The binder covers a mostly helical face of a bacterial chorismate mutase, where exposed hydrophobic side chains lie among charged ones, with a polar loop at one edge. Every structure here was computed, and every statement about binding is a prediction from a modeled interface, not a measurement.

Target sequence: MLDTLKVSDGLFIPMKTVVACENLQDIRQEIDTIDQAIIRLLGQRSEYVQAAAKFKTSAQNVSAEDRVNAMMRQRRIWAEEAGISPDIVEKIYTELVQYFIQEEMKKWQQHAA

Starting binder: MTLKEKIQNMIDNVEYFALVGLYNARDLKYEIEEETDEEEKEEDKKLLIELYKKLKENMKKREEERLNQ

In silico complex, binder last:
């Protein structure tokens, strides 16, 4: 898969660098571009999260607490590497995970006989 | 501990759960779906739906408390 964002090496190539922006409109345009890329990636993530359901079973060897802690620890490390607060990244992923679990439980309730 | 007892224990202690509680509810969903006794499965589904409803209410309450700081 190819897109305009090279996330694997942490590089996003803006139309203008931060130093090259001369006014507020330059900054807003670059932020809009970045936000559009973020939203596209969230859409891709959503596809994989929804597809994961068919592979899940009750055979869990790791507690929910350990799985949540491992996930958040990894995201916090990536946040530090990217130069953004680990606290805000943790909040973002809490909301994302909550949303997708809620959608899964909602569908499950709709299939209750 | 039976699935029914696990679910009831979480209901009784819902105020101590946030994101981990949602993960546990999803895990319990998969366990319930693998039960062979249809009567037990239906009873456990009803309890899990109740637990999930309470978890949502607790998460909302925690969010409201954070915003009111």
């Amino acid at each position: 898969m190819l897109d305009t964002l090279k996330v694997s090496d942490g590089l996003f190539i803006p139309m203008k660098t931060v130093v090259a922006c001369e006014n507020l409109q330059d900054i807003r345009q670059e932020i809009d571009t970045i936000d559009q890329a973020i939203i596209r990636l969230l859409g891709q993530r959503s596809e994989y999260v929804q597809a994961a359901a068919k592979f899940k079973t009750s055979a869990q060897n790791v507690s929910a607490e350990d799985r949540v802690n491992a996930m958040m620890r990894q995201r916090r490390i990536w946040a530090e590497e990217a130069g953004i607060s680990p606290d805000i990244v943790e909040k973002i992923y809490t909301e994302l995970v909550q949303y997708f679990i809620q959608e899964e439980m909602k569908k499950w309730q709709q299939h209750a006989a | 501990m039976t699935l029914k007892e696990k679910i009831q224990n979480m209901i009784d202690n819902v105020e101590y759960f946030a994101l981990v509680g949602l993960y546990n509810a999803r895990d319990l969903k998969y366990e319930i779906e693998e039960e062979t006794d249809e009567e037990e499965k239906e009873e456990d589904k009803k309890l899990l739906i109740e637990l999930y409803k309470k978890l949502k209410e607790n998460m909302k309450k925690r969010e409201e408390e954070r915003l009111n700081q």

The binder's second helix lay across the target's V68, V97 and I101 and reached the loop at K56 to S58, while its third helix met Q102, M105 and W108. All swaps below are in the binder, and each step was compared with the parent sequence, meaning the best design up to that point.

The first step, Y30H/K45E, was predicted to weaken binding. Y30 had rested against the target's loop and hydrogen-bonded to its E104, while K45 lay against its W108. The variant could not be placed with confidence. Histidine has a shorter reach than tyrosine, and glutamate suits an aromatic face less well than lysine, so either swap could have been responsible.

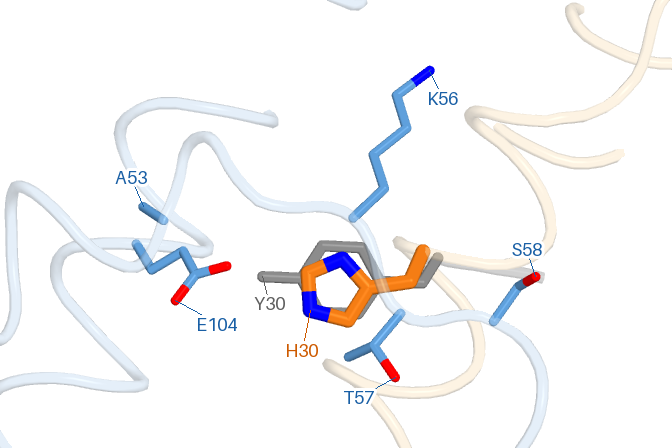
Y30H near the target's K56, T57, S58 and E104, with the old side chain gray, the new one orange and target residues blue. In every panel, a dashed line is a polar contact in that particular model; the text follows the consensus of the predictions, so the two can differ.

E34R against the parent sequence was a predicted tie. E34 had hydrogen-bonded to the side chain and backbone of the target's S58. Arginine only grazed T57 in that loop, and the binder's Y30 also lost some loop packing. Those contacts were apparently dispensable, but nothing was gained and E34 stayed.

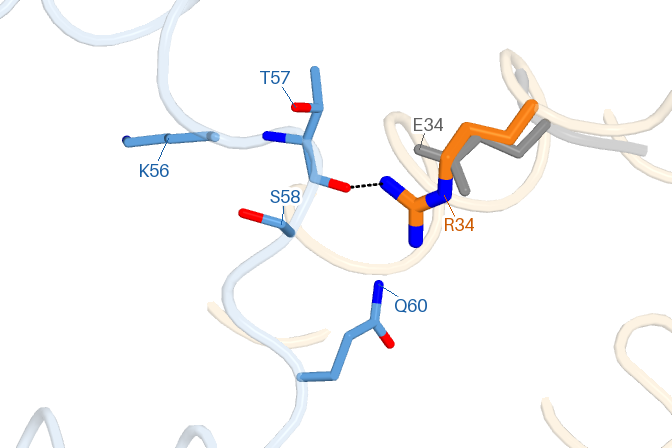
E34R beside the target's K56, T57, S58 and Q60.

The computed effect of Y52Q on binding was strongly unfavorable. Y52 had packed against the target's Q102 and M105 and hydrogen-bonded to the Q102 backbone, and without it no reliable pose emerged. Glutamine can still form hydrogen bonds, so the missing ring was the likelier problem.

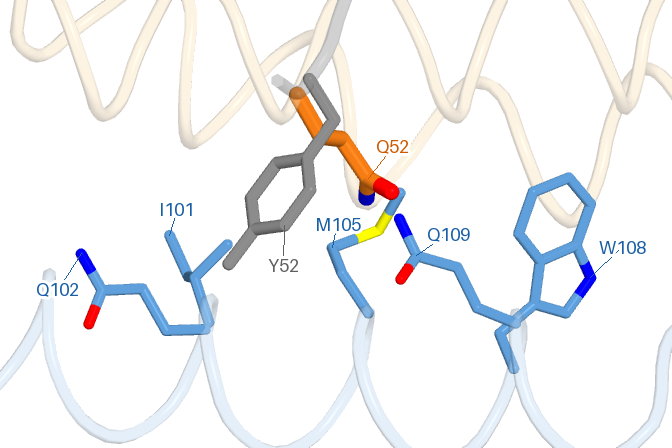
Y52Q, laid onto the parent's pose, with the target's I101, Q102, M105 and W108.

E31H left predicted binding about where it was. Glutamate had only brushed the target's S58, and histidine settled against it more fully. The extra contact at the rim brought no clear benefit, so the swap was not kept.

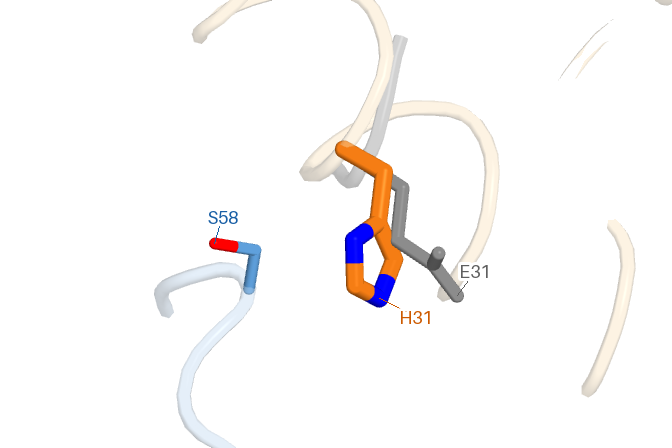
E31H next to the target's S58.

Between K29V/K45S and the parent sequence, the prediction was a draw. V29 gave up lysine's salt bridge to the target's E104 but still touched M105 and W108, and S45 still reached W108. The retained packing may have been enough, or one swap may have offset the other. Both lysines stayed.

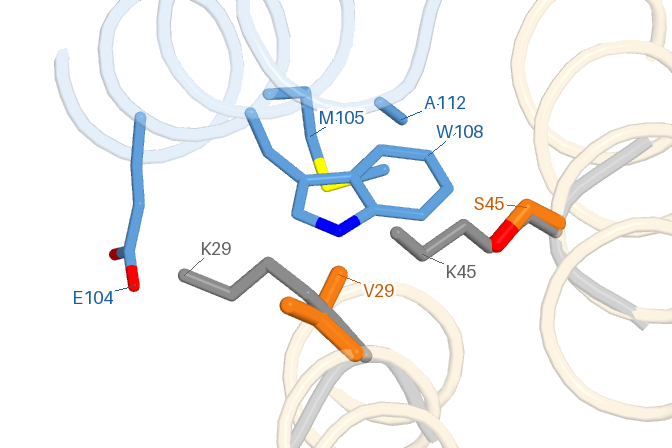
K29V/K45S with the target's E104, M105, W108 and A112.

For R26Q/L48I, the modeled effect on binding was unfavorable. R26 had sat uncomfortably near the target's positive K56 and R67, but it also packed against I101 and E104. L48 had covered the target's M105 and W108. No trustworthy pose came back, so I can't say whether shortening the arginine or changing the leucine's branching mattered more.

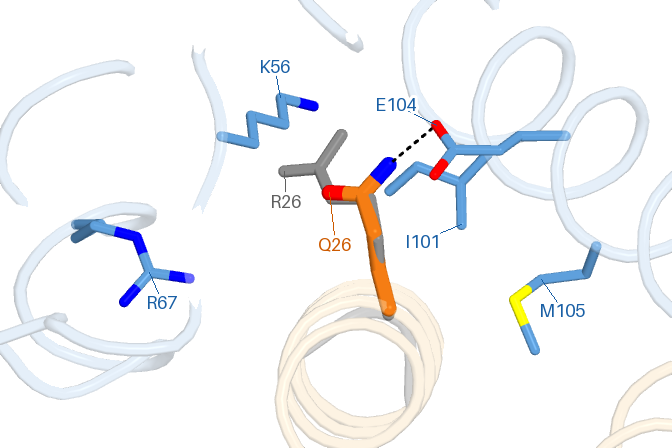
R26Q among the target's K56, R67, I101 and E104.

V20D/Y23V strengthened predicted binding and gave a new parent sequence. Y23 had spanned the target's V68, V97 and I101, whereas the smaller valine sat on A64 and V68, and the binder's N24 now reached A64 too. D20 lost valine's contact with the target's V68 and lay close to the like-charged E65, hardly an obvious benefit. Removing the bulky ring may have let the helix seat better, but the swaps were not tested separately.

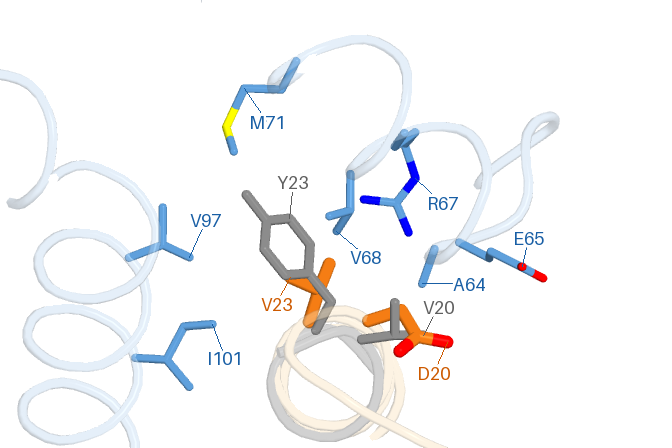
V20D/Y23V facing the target's A64, E65, V68, V97 and I101.

With L19Y, the predicted advantage went to the parent sequence. Tyrosine kept leucine's contacts with the target's V68, T94 and V97 and added Q98, but the binder's M59 lost its own contact with Q98. This patch seemed to suit a compact aliphatic side chain better than a large ring with a polar tip.

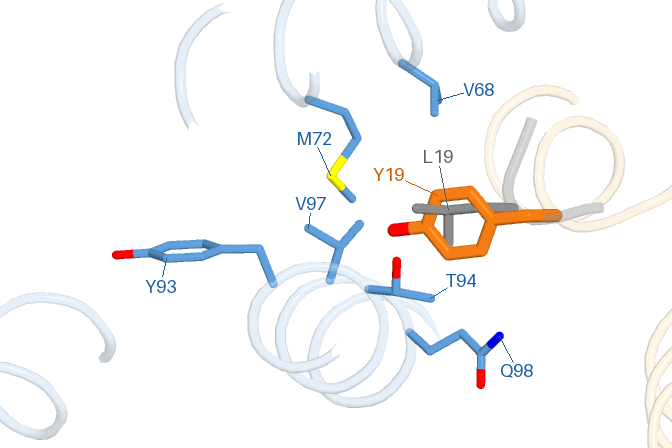
L19Y with the target's V68, T94, V97 and Q98.

V23E/Y30R came out as sharply unfavorable for predicted binding, and its pose was too uncertain to read. Glutamate put a charge where valine had met the target's nonpolar A64 and V68. Arginine replaced the ring that had rested on the target's S58 and hydrogen-bonded to E104. Either could plausibly have disrupted the interface.

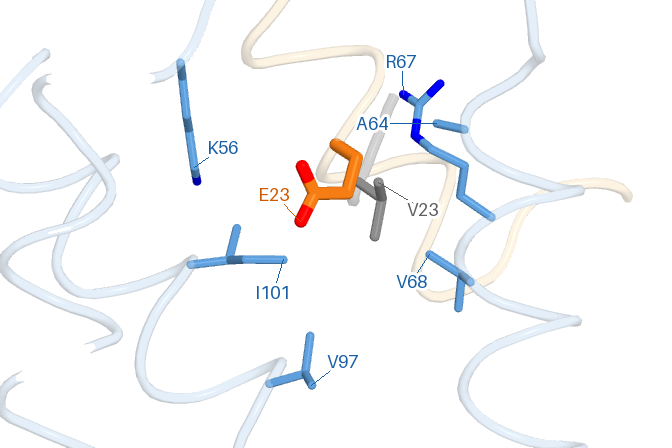
V23E near the target's A64, R67, V68 and I101.

The computed consequence of K29G/E42K was weaker binding. Glycine lost the salt bridge to the target's E104 and the packing on M105, leaving only a faint touch on W108, and it also tends to destabilize helices. Position 42 had no consistent target contact before or after, which made K29G the likelier cause, though not a proven one.

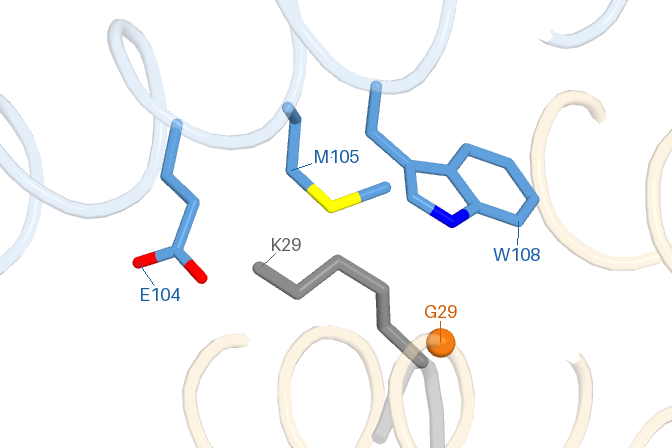
K29G opposite the target's E104, M105 and W108.

L19Y/L22M lost to the parent sequence on predicted binding. Y19 now reached the target's M72 as well, and the binder's M59 again lost Q98. M22 scarcely met the target's I101, where leucine had covered both Q98 and I101. Since L19Y had already fared worse alone, the methionine's share was unclear.

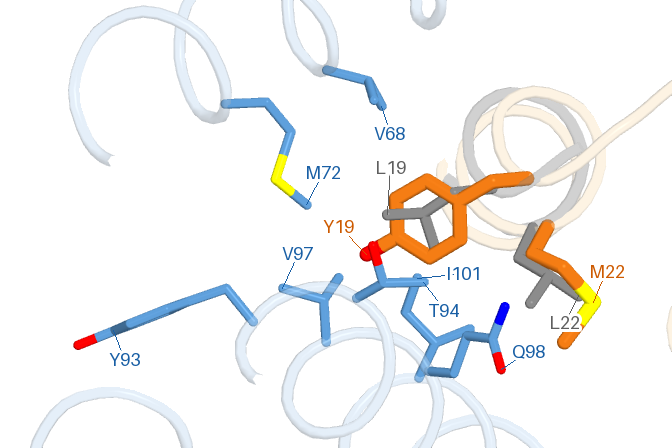
L19Y/L22M with the target's V68, M72, V97, Q98 and I101.

The predicted effect of Y52F was favorable, and it was carried forward. Removing the hydroxyl cost the hydrogen bond to the target's Q102 backbone, but the ring now packed against I101 and Q102 as well as M105. The binder's L19 also gained the target's Q98, and the binder's K56 gained Q102. Read alongside Y52Q, this suggested that the site valued a nonpolar ring above a hydrogen bond.

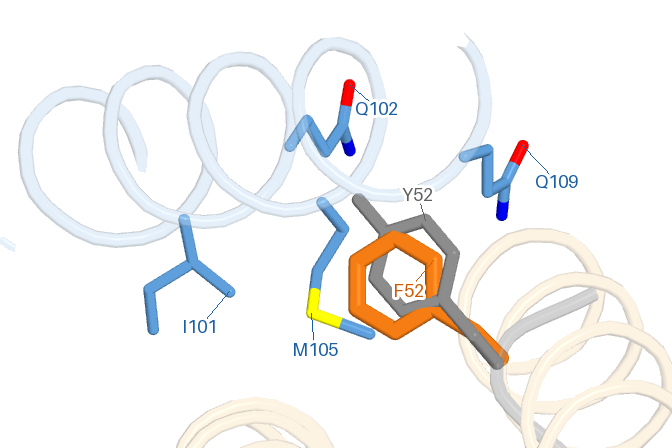
Y52F against the target's I101, Q102 and M105.

Y16K/K45R was modeled as strengthening binding, and both swaps joined the parent sequence. Position 16 made no lasting target contact with either residue. R45 stayed on the target's W108 but lost lysine's contact with A112, while the binder's I49 gained W108 and its I32 lost it. Arginine's flat, charged end can stack well on tryptophan, but the contacts did not clearly explain the gain, and neither swap can be credited alone.

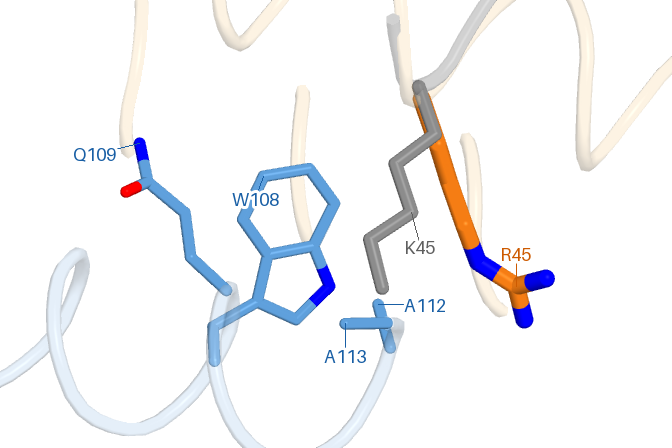
K45R beside the target's W108, Q109 and A112.

Comparing K29R/K56R with the parent sequence, the prediction favored the parent. R29 kept the salt bridge to the target's E104, and the binder's R56 added a hydrogen bond to Q102. Nearby, the binder's R26 also paired with E104, while Y30 lost its hydrogen bond to that glutamate and E33 lost its packing on the target's W108. The bulkier R29 may have disturbed its neighbors.

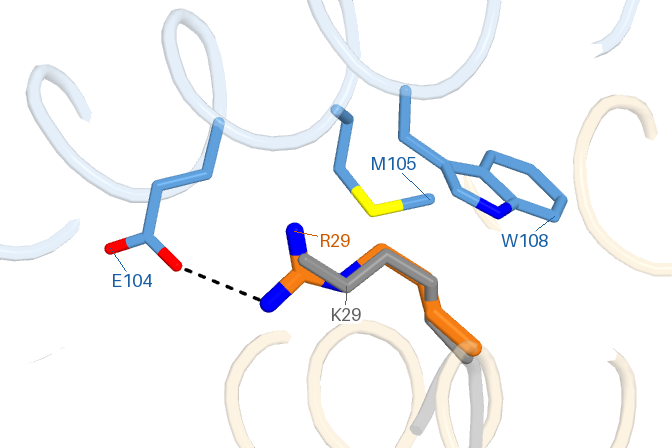
K29R with the target's E104, M105 and W108.

For A25V/E42K, the expected effect on binding was negative. Valine made fuller contact with the target's M105 than alanine had, but the binder's F52 came off I101, perhaps through crowding. K42 lost glutamate's glancing contact with the target's A112. E42K had also been part of an earlier losing pair, so it could not be ruled out.

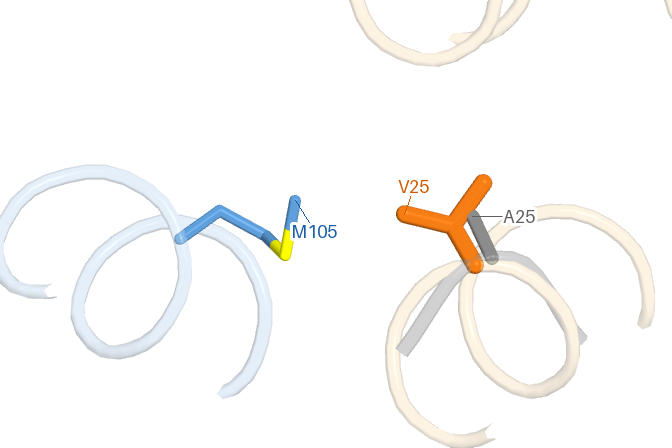
A25V next to the target's M105.

D20N/K29R weakened binding in the model. N20 stayed against the target's E65 without the charge repulsion, which ought to have helped. R29 kept its salt bridge, but once more the binder's R26 paired with the target's E104, Y30 lost its hydrogen bond there, and E33 lost packing on W108. The repeat cast suspicion on K29R, although it was never tried alone.

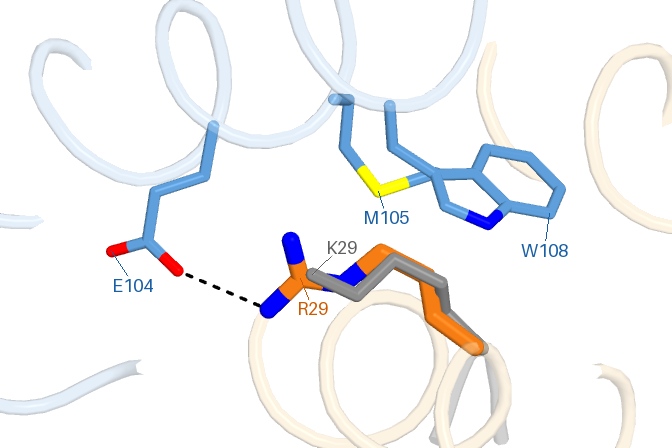
K29R, from the D20N/K29R variant, facing the target's E104, M105 and W108.

K29M versus the parent sequence gave the parent the predicted advantage. Methionine packed against the target's E104, M105 and W108 but could not form the salt bridge. This single swap suggested that the charge mattered in this parent. The earlier tie with K29V/K45S, in a different background, cautions against calling it essential.

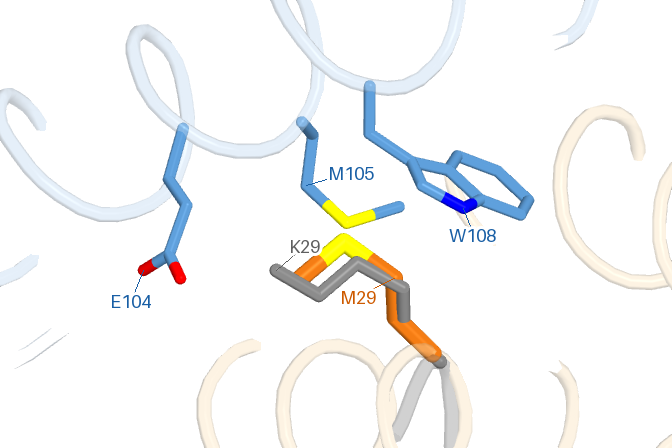
K29M with the target's E104, M105 and W108.

K56M had essentially no effect on predicted binding. The binder's new methionine kept the contact with the target's Q102 and added Q98, with some reshuffling elsewhere. This position apparently did not need its charge, but lysine was retained.

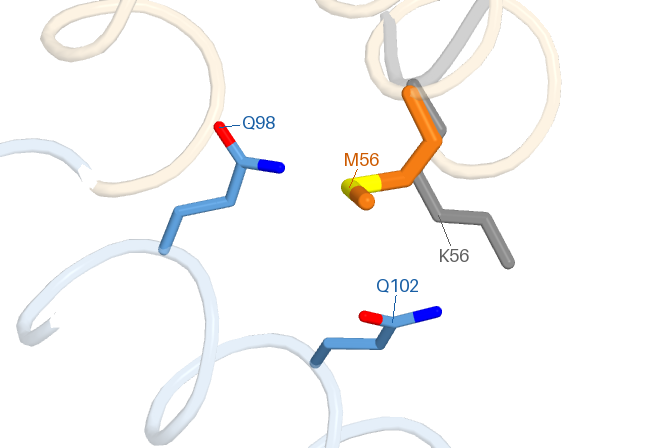
The binder's K56M beside the target's Q98 and Q102.

E31N preserved predicted binding and was not adopted. Asparagine lost glutamate's light touch on the target's S58, while the binder's R26 gained contacts with I101 and E104. As with E31H, what sat at this rim position seemed to matter little.

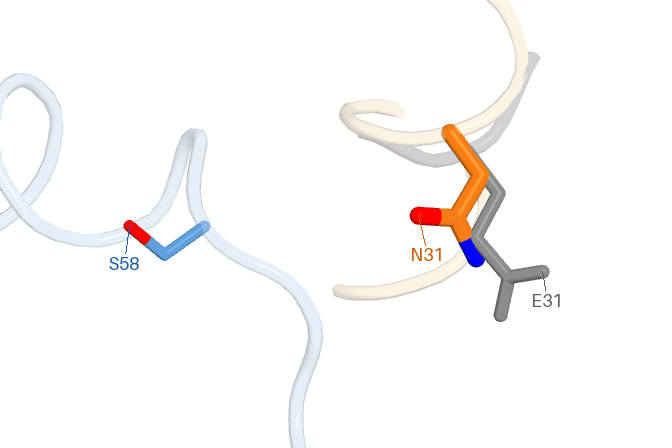
E31N near the target's S58.

The best design overall carried Y16K/V20D/Y23V/K45R/Y52F. It had a confidently modeled interface and was predicted to bind far better than the start.

Final binder: MTLKEKIQNMIDNVEKFALDGLVNARDLKYEIEEETDEEEKEEDRKLLIELFKKLKENMKKREEERLNQ

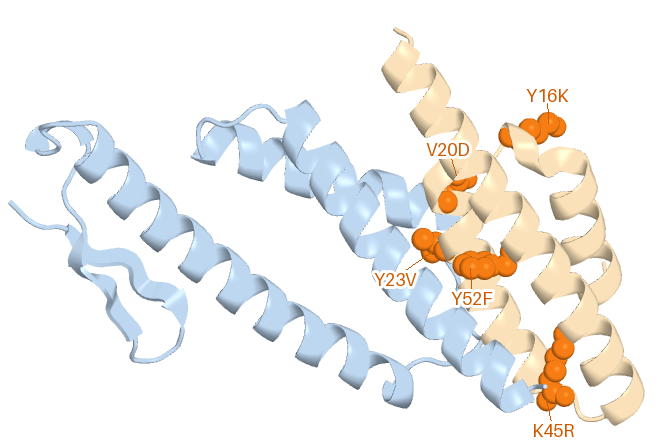
The final complex, with the target pale blue, the binder pale orange and the side chains that differ from the start shown as orange spheres.

For this target, the predictions favor fitted hydrophobic packing with polar contacts around it. The binder's L19, L22 and V23 covered the target's stretch from A64 and V68 to V97, Q98 and I101, and compact aliphatic residues look the best choice there. The clearest preference was at binder position 52, for a nonpolar aromatic ring against the target's I101, Q102 and M105. The target's W108 was covered by the binder's K29, E33, R45, L48 and I49, with lysine favored at 29 to pair with the target's E104 as well. The binder's R26 and Y30, also beside E104, are worth keeping, though they were only changed in pairs. Its D27 formed a salt bridge with the target's R67 but was never varied.

Binder positions 31, 34 and 56 tolerated the single swaps tried. The predictions argue against glutamine at 52, tyrosine at 19 and methionine at 29. Less firmly, they also argue against glycine or arginine at 29, a charge at 23 and extra bulk at 25. Added contacts often brought no predicted gain, so check what a swap costs its neighbors before counting on it.